Reshaping a small helical binder for GrpE

The target is GrpE from Bifidobacterium: MSEFNKDDYLNDMEDAESLKNDPASAGSAAASSSEAPADKGDKTAADASKGADAADAKAGSADAKADDADELTPLGKAKKEAADYLEALQRERAEFINFRNRSAKEKDVFRQHGIIDVLTALLPALDDIDRIREHSEMDDSFKAVAAKIDKAFEKFGVEKFGEKGEDFDPTKHDAILHKPDPDAEKETVDTVVEAGYRIGDRVIRAARVVVASPQN

The starting design is a 71-residue minibinder: QSFLQLFRRILNAFREFYRYIRRMRRRAARDDDDDDYEEWEEMEEIFEELLEELEQMDEILERREERRRRR

The predicted pose of the binder on its target:
Amino acid sequence: MSEFNKDDYLNDMEDAESLKNDPASAGSAAASSSEAPADKGDKTAADASKGADAADAKAGSADAKADDADELTPLGKAKKEAADYLEALQRERAEFINFRNRSAKEKDVFRQHGIIDVLTALLPALDDIDRIREHSEMDDSFKAVAAKIDKAFEKFGVEKFGEKGEDFDPTKHDAILHKPDPDAEKETVDTVVEAGYRIGDRVIRAARVVVASPQN
Amino acid sequence: QSFLQLFRRILNAFREFYRYIRRMRRRAARDDDDDDYEEWEEMEEIFEELLEELEQMDEILERREERRRRR
Repeated sequence: MSEFNKDDYLNDMEDAESLKNDPASAGSAAASSSEAPADKGDKTAADASKGADAADAKAGSADAKADDADELTPLGKAKKEAADYLEALQRERAEFINFRNRSAKEKDVFRQHGIIDVLTALLPALDDIDRIREHSEMDDSFKAVAAKIDKAFEKFGVEKFGEKGEDFDPTKHDAILHKPDPDAEKETVDTVVEAGYRIGDRVIRAARVVVASPQN
Repeated sequence: QSFLQLFRRILNAFREFYRYIRRMRRRAARDDDDDDYEEWEEMEEIFEELLEELEQMDEILERREERRRRR
């Protein structure tokens, strides 16, 4: 009766679970079912003064309870086994969902690292574009292409920062000099030596700046 | 350092980046990763247009240099 191969059963459920979870997007709904066993444990803790006694007695001898009620009939035993298998399957589904979610997140991190490596290699070229922009000899057609280049990187999640007038932020800016400014109310970027770049929350290169500091 | 030298360094860097994008798109196709493929394909299209514009500018700059030498 309990001779069913668990591995065959789980393999079938894995295929169905993958299909169902992909369109749902709300894997958090499956996570709430794992909370239900914990919540049931708490409610069983209210029953636990009662259930704990039964569990202790069962640890002593199973034969002493062999003749109990309908719960020990062939049907009652089959129902208990089914409930135990369902709980085991739900635990495996929760573990599989967590693994799938972690695997998807790791794939995104690997992709981001590839883009970071290439962006890092392109930083000198981006700095060269900035140098051309600062000279009055820059053609209008090159200005248009430079703007398109900036826009293209923004589409990939690259943020350029470190412009004059920004509030100084030590997580983004590397101050090479603090310039006292009696009119400043707070530290702000006065001069940009090198632009900073980030992708999402990851700073690729801090901006190198001169900071205007309050004189107090 | 002349504007032409600086421009050609930028152009060469973007040629390398474009080749990298194409390699990544082909890898995504081999791995049957549709989401990754679409992202690299979009990037490839944008940078192909950018590179075409940079190549046209290179041709213009070459003609200007050639006319200067003929004087």

The site is mostly helical. GrpE offers a hydrophobic strip that includes Val118, Leu122, Ile129, Phe142, Ile149, Phe153 and Phe156, bordered by charged residues such as Arg111, Asp128, Asp139 and Lys148. The binder lays two helices along it. Residues numbered above 100 belong to the target, and every change is made in the binder. All the structures and binding outcomes here come from computation, and none has been measured.

Each mutant is made from the best design so far and compared with it. At first that is the starting design.

Would binding suffer if we changed arginine 64 to methionine? Arg64, near the end of the second helix, forms a salt bridge with Asp139 in a target loop.

Prediction: Yes, severely. The mutant cannot be placed reliably on GrpE. Methionine is long but uncharged, so the lost bridge may have helped position this end of the binder.

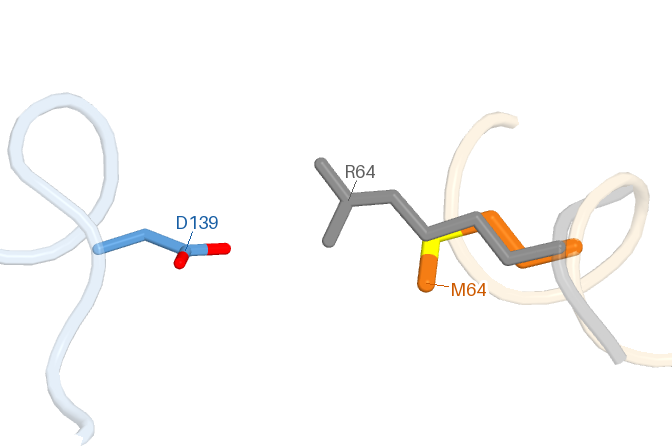
Arginine 64 to methionine near Asp139, with the old side chain in gray, the new one in orange and target residues in blue. Throughout, dashed lines are the polar contacts of just the one model drawn; the discussion ignores those that don't recur across predictions.

How would the binder fare with a change of arginine 9 to phenylalanine? On the first helix, Arg9 pairs with Asp128 but also lies near the like charge of Arg131.

Prediction: Likely far worse, with no dependable binding arrangement. A rigid, bulky ring may be hard to accommodate on this charged edge of the site.

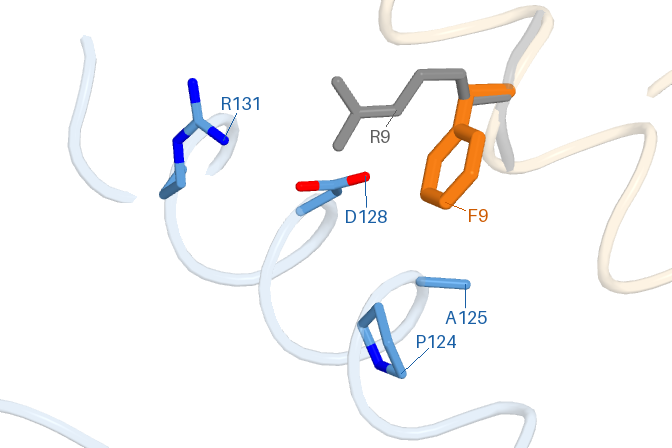
Arginine 9 to phenylalanine, with target Pro124, Ala125, Asp128 and Arg131.

Could changing glutamate 39 to isoleucine boost binding? Glu39, early in the second helix, rests against Arg111 and forms a salt bridge with it.

Prediction: No, binding likely stays level, and the change is not kept. Ile39 makes no lasting contact with GrpE, which suggests that the original bridge contributes little overall.

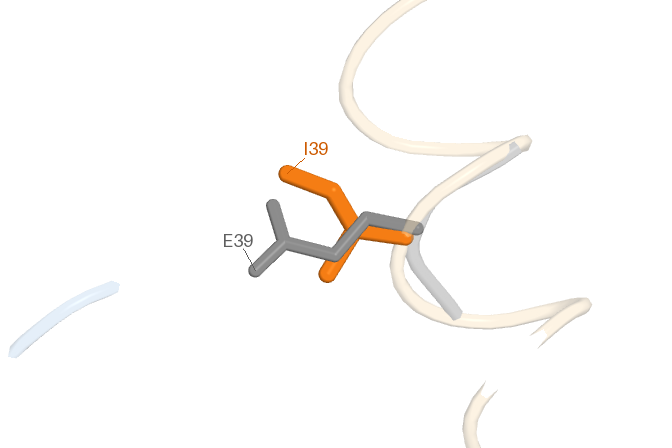
Glutamate 39 to isoleucine, with no target residue near enough to draw.

Is it worth changing phenylalanine 17 to tyrosine? Phe17 reaches from the first helix to Val118, Leu122 and Phe153.

Prediction: Probably not, as binding is expected to fall sharply. No convincing complex emerges. Tyrosine adds just a hydroxyl, but burying that polar group among side chains that cannot hydrogen bond to it is probably costly.

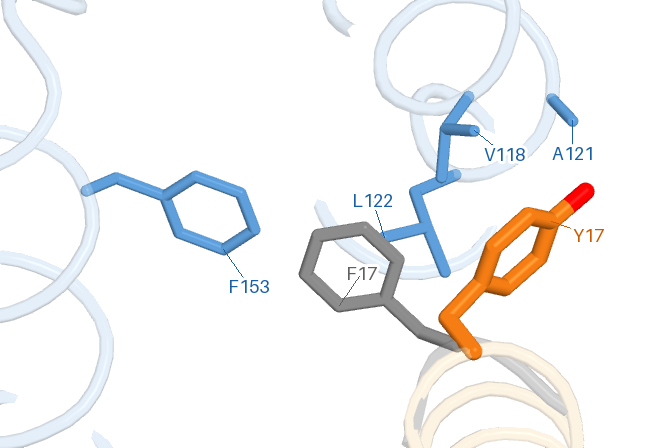
Phenylalanine 17 to tyrosine, with target Val118, Ala121, Leu122 and Phe153.

Does changing phenylalanine 47 to tyrosine improve, impair or maintain binding? Phe47, midway along the second helix, sits against Ala152, Phe153 and Phe156.

Prediction: It likely impairs binding greatly, leaving the binder's position uncertain. This patch is also nonpolar, so the hydroxyl may give up its water without finding a new partner.

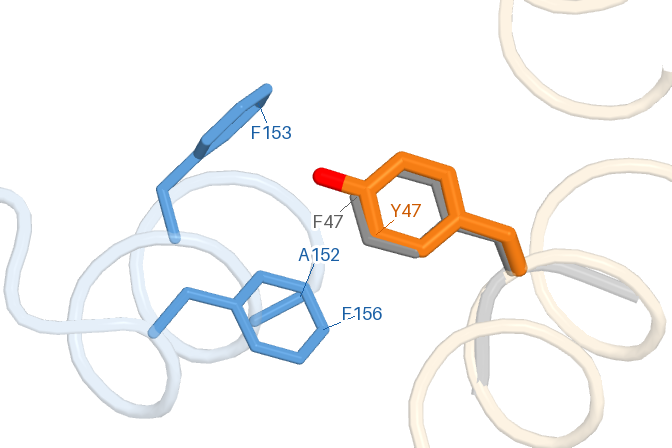
Phenylalanine 47 to tyrosine, with target Ala152, Phe153 and Phe156.

Does changing glutamate 42 to aspartate make a weaker or stronger partner for GrpE? Glu42, on the second helix, forms a salt bridge with Lys155.

Prediction: Apparently neither, so Glu42 stays. The shorter Asp42 loses that bridge and only grazes Phe156, and the binder's Asp33 also loses its bridge to Lys107. Both pairs seem dispensable, as salt bridges exposed to water often are.

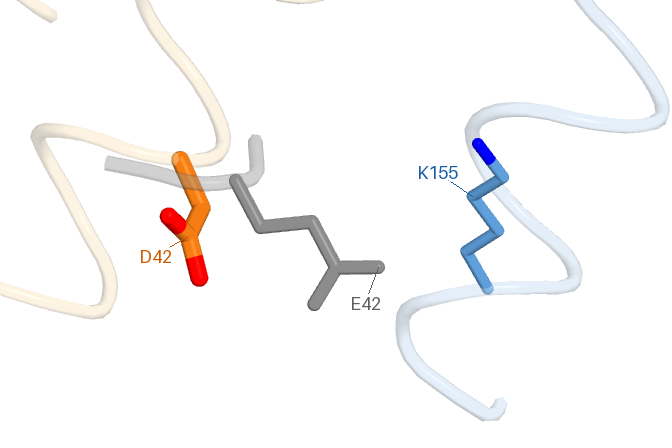
Glutamate 42 to aspartate beside target Lys155.

Would changing glutamate 39 to leucine hurt binding? Glu39 still lies against Arg111, paired with its charge.

Prediction: No, binding would improve, and this becomes the best design so far. Leu39 keeps the contact with Arg111 without the salt bridge, perhaps using the hydrocarbon part of the arginine. Isoleucine brings no gain here, so shape probably matters: leucine branches farther from the backbone and also suits a helix better.

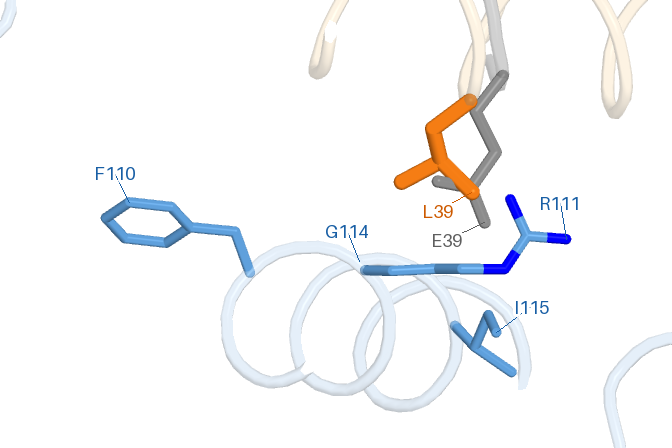
Glutamate 39 to leucine, with target Phe110, Arg111, Gly114 and Ile115.

How would the Leu39 design fare with two changes, arginine 27 to lysine and glutamate 42 to phenylalanine? Arg27, on the first helix, has no regular contact with GrpE, while Glu42 now leans on Phe156.

Prediction: Likely much worse, and no trustworthy placement is found. A large ring at the interface is a more natural suspect than a mild swap away from it, but neither change is tested alone.

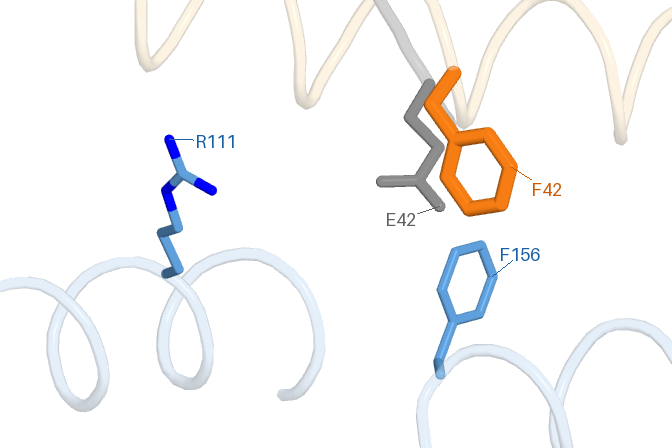
Glutamate 42 to phenylalanine, with target Arg111 and Phe156.

Could changing methionine 57 to serine strengthen binding? Met57, on the second helix, lies against Ser141 and Phe142.

Prediction: No, it likely reduces binding. Ser57 only brushes Ser141 and Val145, and is probably too short to fill the space methionine occupies.

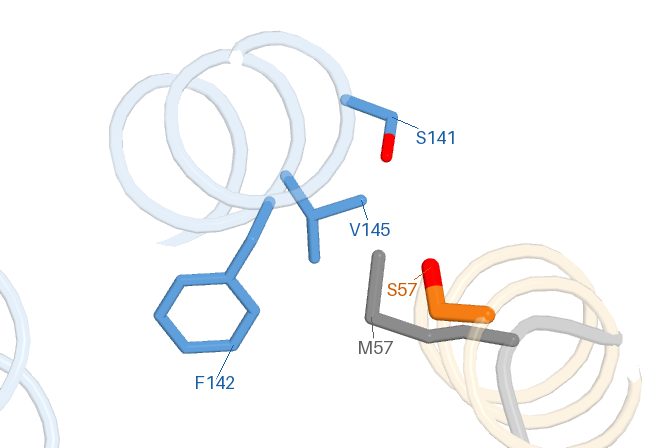
Methionine 57 to serine, with target Ser141, Phe142 and Val145.

With Leu39 in place, is changing phenylalanine 47 to tyrosine worthwhile? In this design Phe47 touches Leu122 and Phe153.

Prediction: Probably not, since a steep drop is expected. Once more there is no reliable complex. The same result in two backgrounds supports the idea that this patch tolerates a hydroxyl poorly.

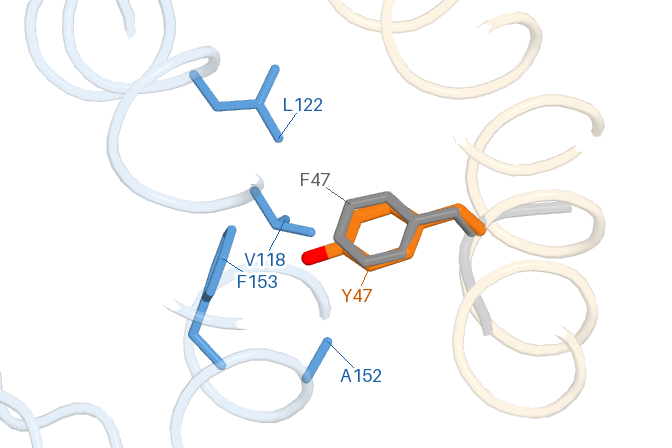
Phenylalanine 47 to tyrosine, with target Val118, Leu122, Ala152 and Phe153.

Will changing phenylalanine 7 to valine improve, impair or maintain binding? Phe7, early in the first helix, meets the ring of Phe142.

Prediction: It likely impairs binding. Val7 hardly reaches Phe142, and the binder shifts on the target. The smaller side chain presumably cannot replace the broad contact between two rings.

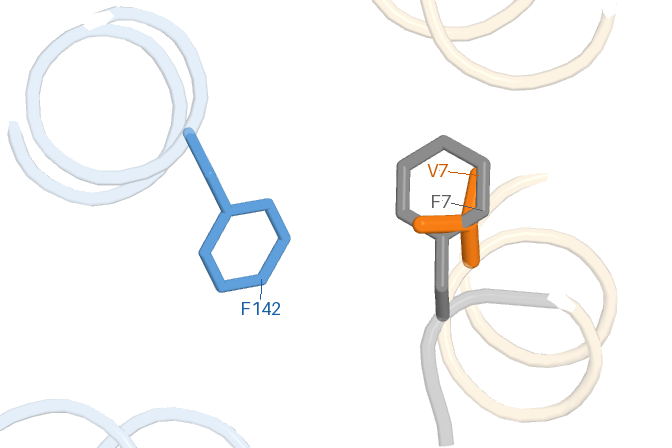
Phenylalanine 7 to valine beside target Phe142.

Is the binder a weaker or stronger partner after changing glutamate 53 to glutamine? Glu53, on the second helix, touches Val145 and Lys148 and forms a salt bridge with the lysine.

Prediction: Much weaker, it appears. Gln53 still touches Val145 but loses Lys148. Glutamine and glutamate are nearly the same size, which points to the negative charge as the important feature.

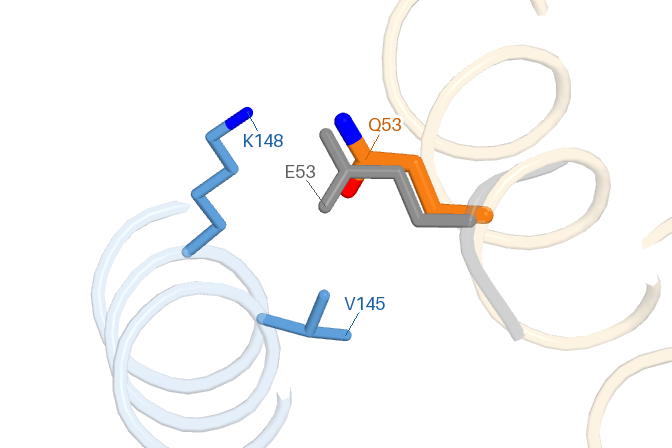
Glutamate 53 to glutamine, with target Val145 and Lys148.

Would binding suffer from changing both isoleucine 46 to threonine and methionine 57 to glutamine? Along the second helix, Ile46 contacts Lys155 and Phe156, and Met57 contacts Ser141 and Phe142.

Prediction: No, it would improve, and both changes join Leu39 in the best design so far. Thr46 sits against Ala152 and Phe156 and hydrogen bonds to Lys155. Gln57 touches Ser141 and hydrogen bonds to it, with a reach that serine lacks. Polar groups may suit these borders of the hydrophobic strip, though the gain cannot be assigned to either change alone.

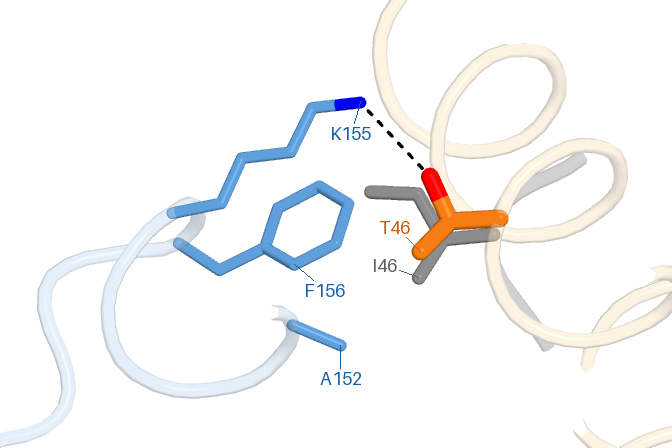
Isoleucine 46 to threonine, with target Ala152, Lys155 and Phe156.

How would this design fare on changing threonine 46 to histidine and arginine 64 to glutamine? Thr46 has the contacts just described, and Arg64 still pairs with Asp139.

Prediction: Likely far worse, with no clear position for the binder. Losing Arg64 echoes the earlier methionine mutant, but the larger histidine could also crowd its neighbors. Either or both may be responsible.

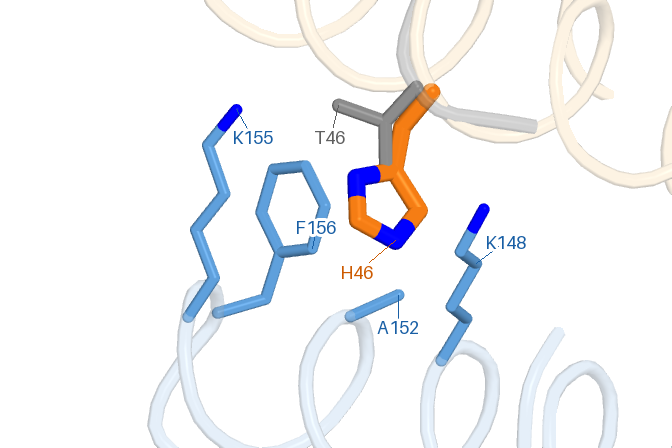
Threonine 46 to histidine, with target Lys148, Ala152, Lys155 and Phe156.

Could changing arginine 9 to alanine and arginine 27 to serine boost binding? Arg9 bridges to Asp128 close to Arg131, and Arg27 has no stable partner on GrpE.

Prediction: No, binding likely stays level, and neither change is kept. Neither new residue holds a target contact, but the binder shifts and its Phe14 picks up Leu126. Losing the bridge may be offset by that contact or by less repulsion from Arg131. This suggests that the earlier trouble with Phe9 involves its bulk more than the missing charge.

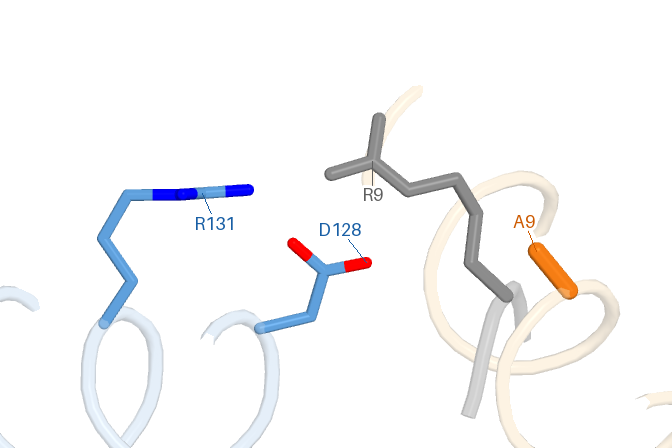
Arginine 9 to alanine, with target Asp128 and Arg131.

What about phenylalanine 17 to methionine: is it worth making? Phe17 currently rests on Val118 and Leu122.

Prediction: Probably, yes. A gain is expected, and Met17 is carried forward. It touches the same two residues while the binder shifts, bringing its Leu6 against Arg131 and losing a bridge between its Glu42 and Lys155. Methionine lacks tyrosine's hydroxyl and is more flexible than either ring, which may let the helices settle more comfortably.

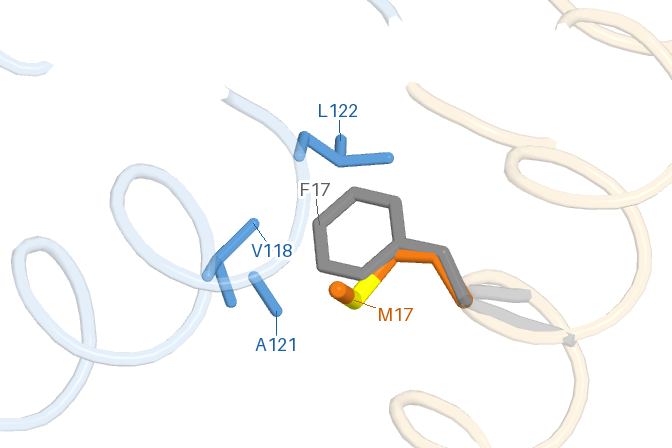
Phenylalanine 17 to methionine, with target Val118, Ala121 and Leu122.

Does changing arginine 63 to asparagine improve, impair or maintain binding? Arg63, late in the second helix, makes no persistent contact with GrpE.

Prediction: It likely maintains binding, and Arg63 stays. The binder moves, but Asn63 finds no lasting partner either, as expected of a position outside the interface.

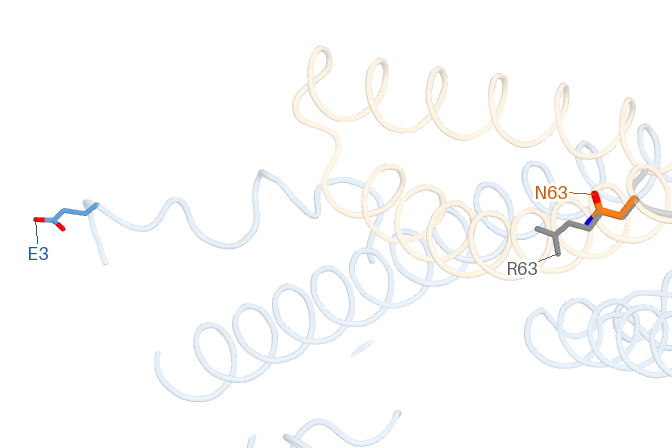
Arginine 63 to asparagine, with the target's Glu3.

Does changing isoleucine 10 to methionine together with arginine 26 to asparagine give a weaker or stronger partner? Both are on the first helix, where Ile10 touches Asp128 and Ile129 and Arg26 has no regular target contact.

Prediction: Apparently neither, so the pair is dropped. Met10 keeps both contacts and adds Ala125 and Phe142, while Asn26 stays unengaged. Elsewhere in the binder, Phe3 gains Met138, Phe14 gains Ala125 and Ile129, and Thr46 loses Ala152. The contacts do not explain why this wider packing brings no benefit.

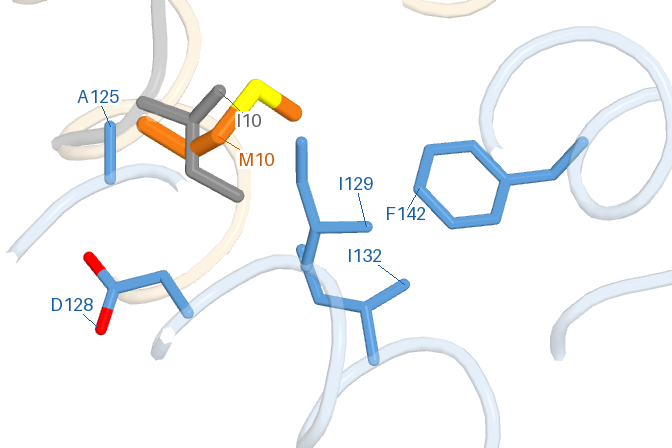
Isoleucine 10 to methionine, with target Ala125, Asp128, Ile129, Ile132 and Phe142.

The best design overall carries phenylalanine 17 to methionine, glutamate 39 to leucine, isoleucine 46 to threonine and methionine 57 to glutamine. It is predicted to bind far better than the start, and its interface is modelled with confidence.

Its sequence is: QSFLQLFRRILNAFREMYRYIRRMRRRAARDDDDDDYELWEEMEETFEELLEELEQQDEILERREERRRRR

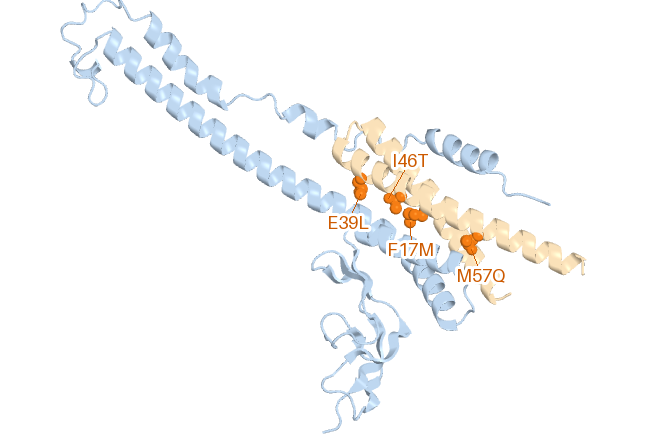
The whole final complex, with the target in pale blue, the binder in pale orange and side chains that differ from the start as orange spheres.

The predictions favor a binder that covers GrpE's hydrophobic strip with nonpolar side chains. Phe3, Leu6, Phe7, Ile10, Phe14 and Met17 supply them from the first helix, and Leu39, Trp40, Met43, Phe47, Leu50 and Leu54 from the second. Among the residues tried, the preferences are a large ring at position 7, flexible methionine at 17, leucine at 39 and phenylalanine at 47.

At the borders, the predictions favor a negative charge at 53 facing Lys148, and the polar pair of Thr46 near Ala152 and Phe156 with Gln57 reaching Ser141. Arg64 seems worth keeping because both mutants lacking it do badly, although its bridge to Asp139 is absent from the final model. The original salt bridges at 9, 39 and 42 appear less important.

They argue against tyrosine at 17 or 47, small side chains at 7 or 57, a neutral residue at 53 and a bulky ring at 9. Rings at 42 and 46 are also suspect, though each is tried only alongside another change.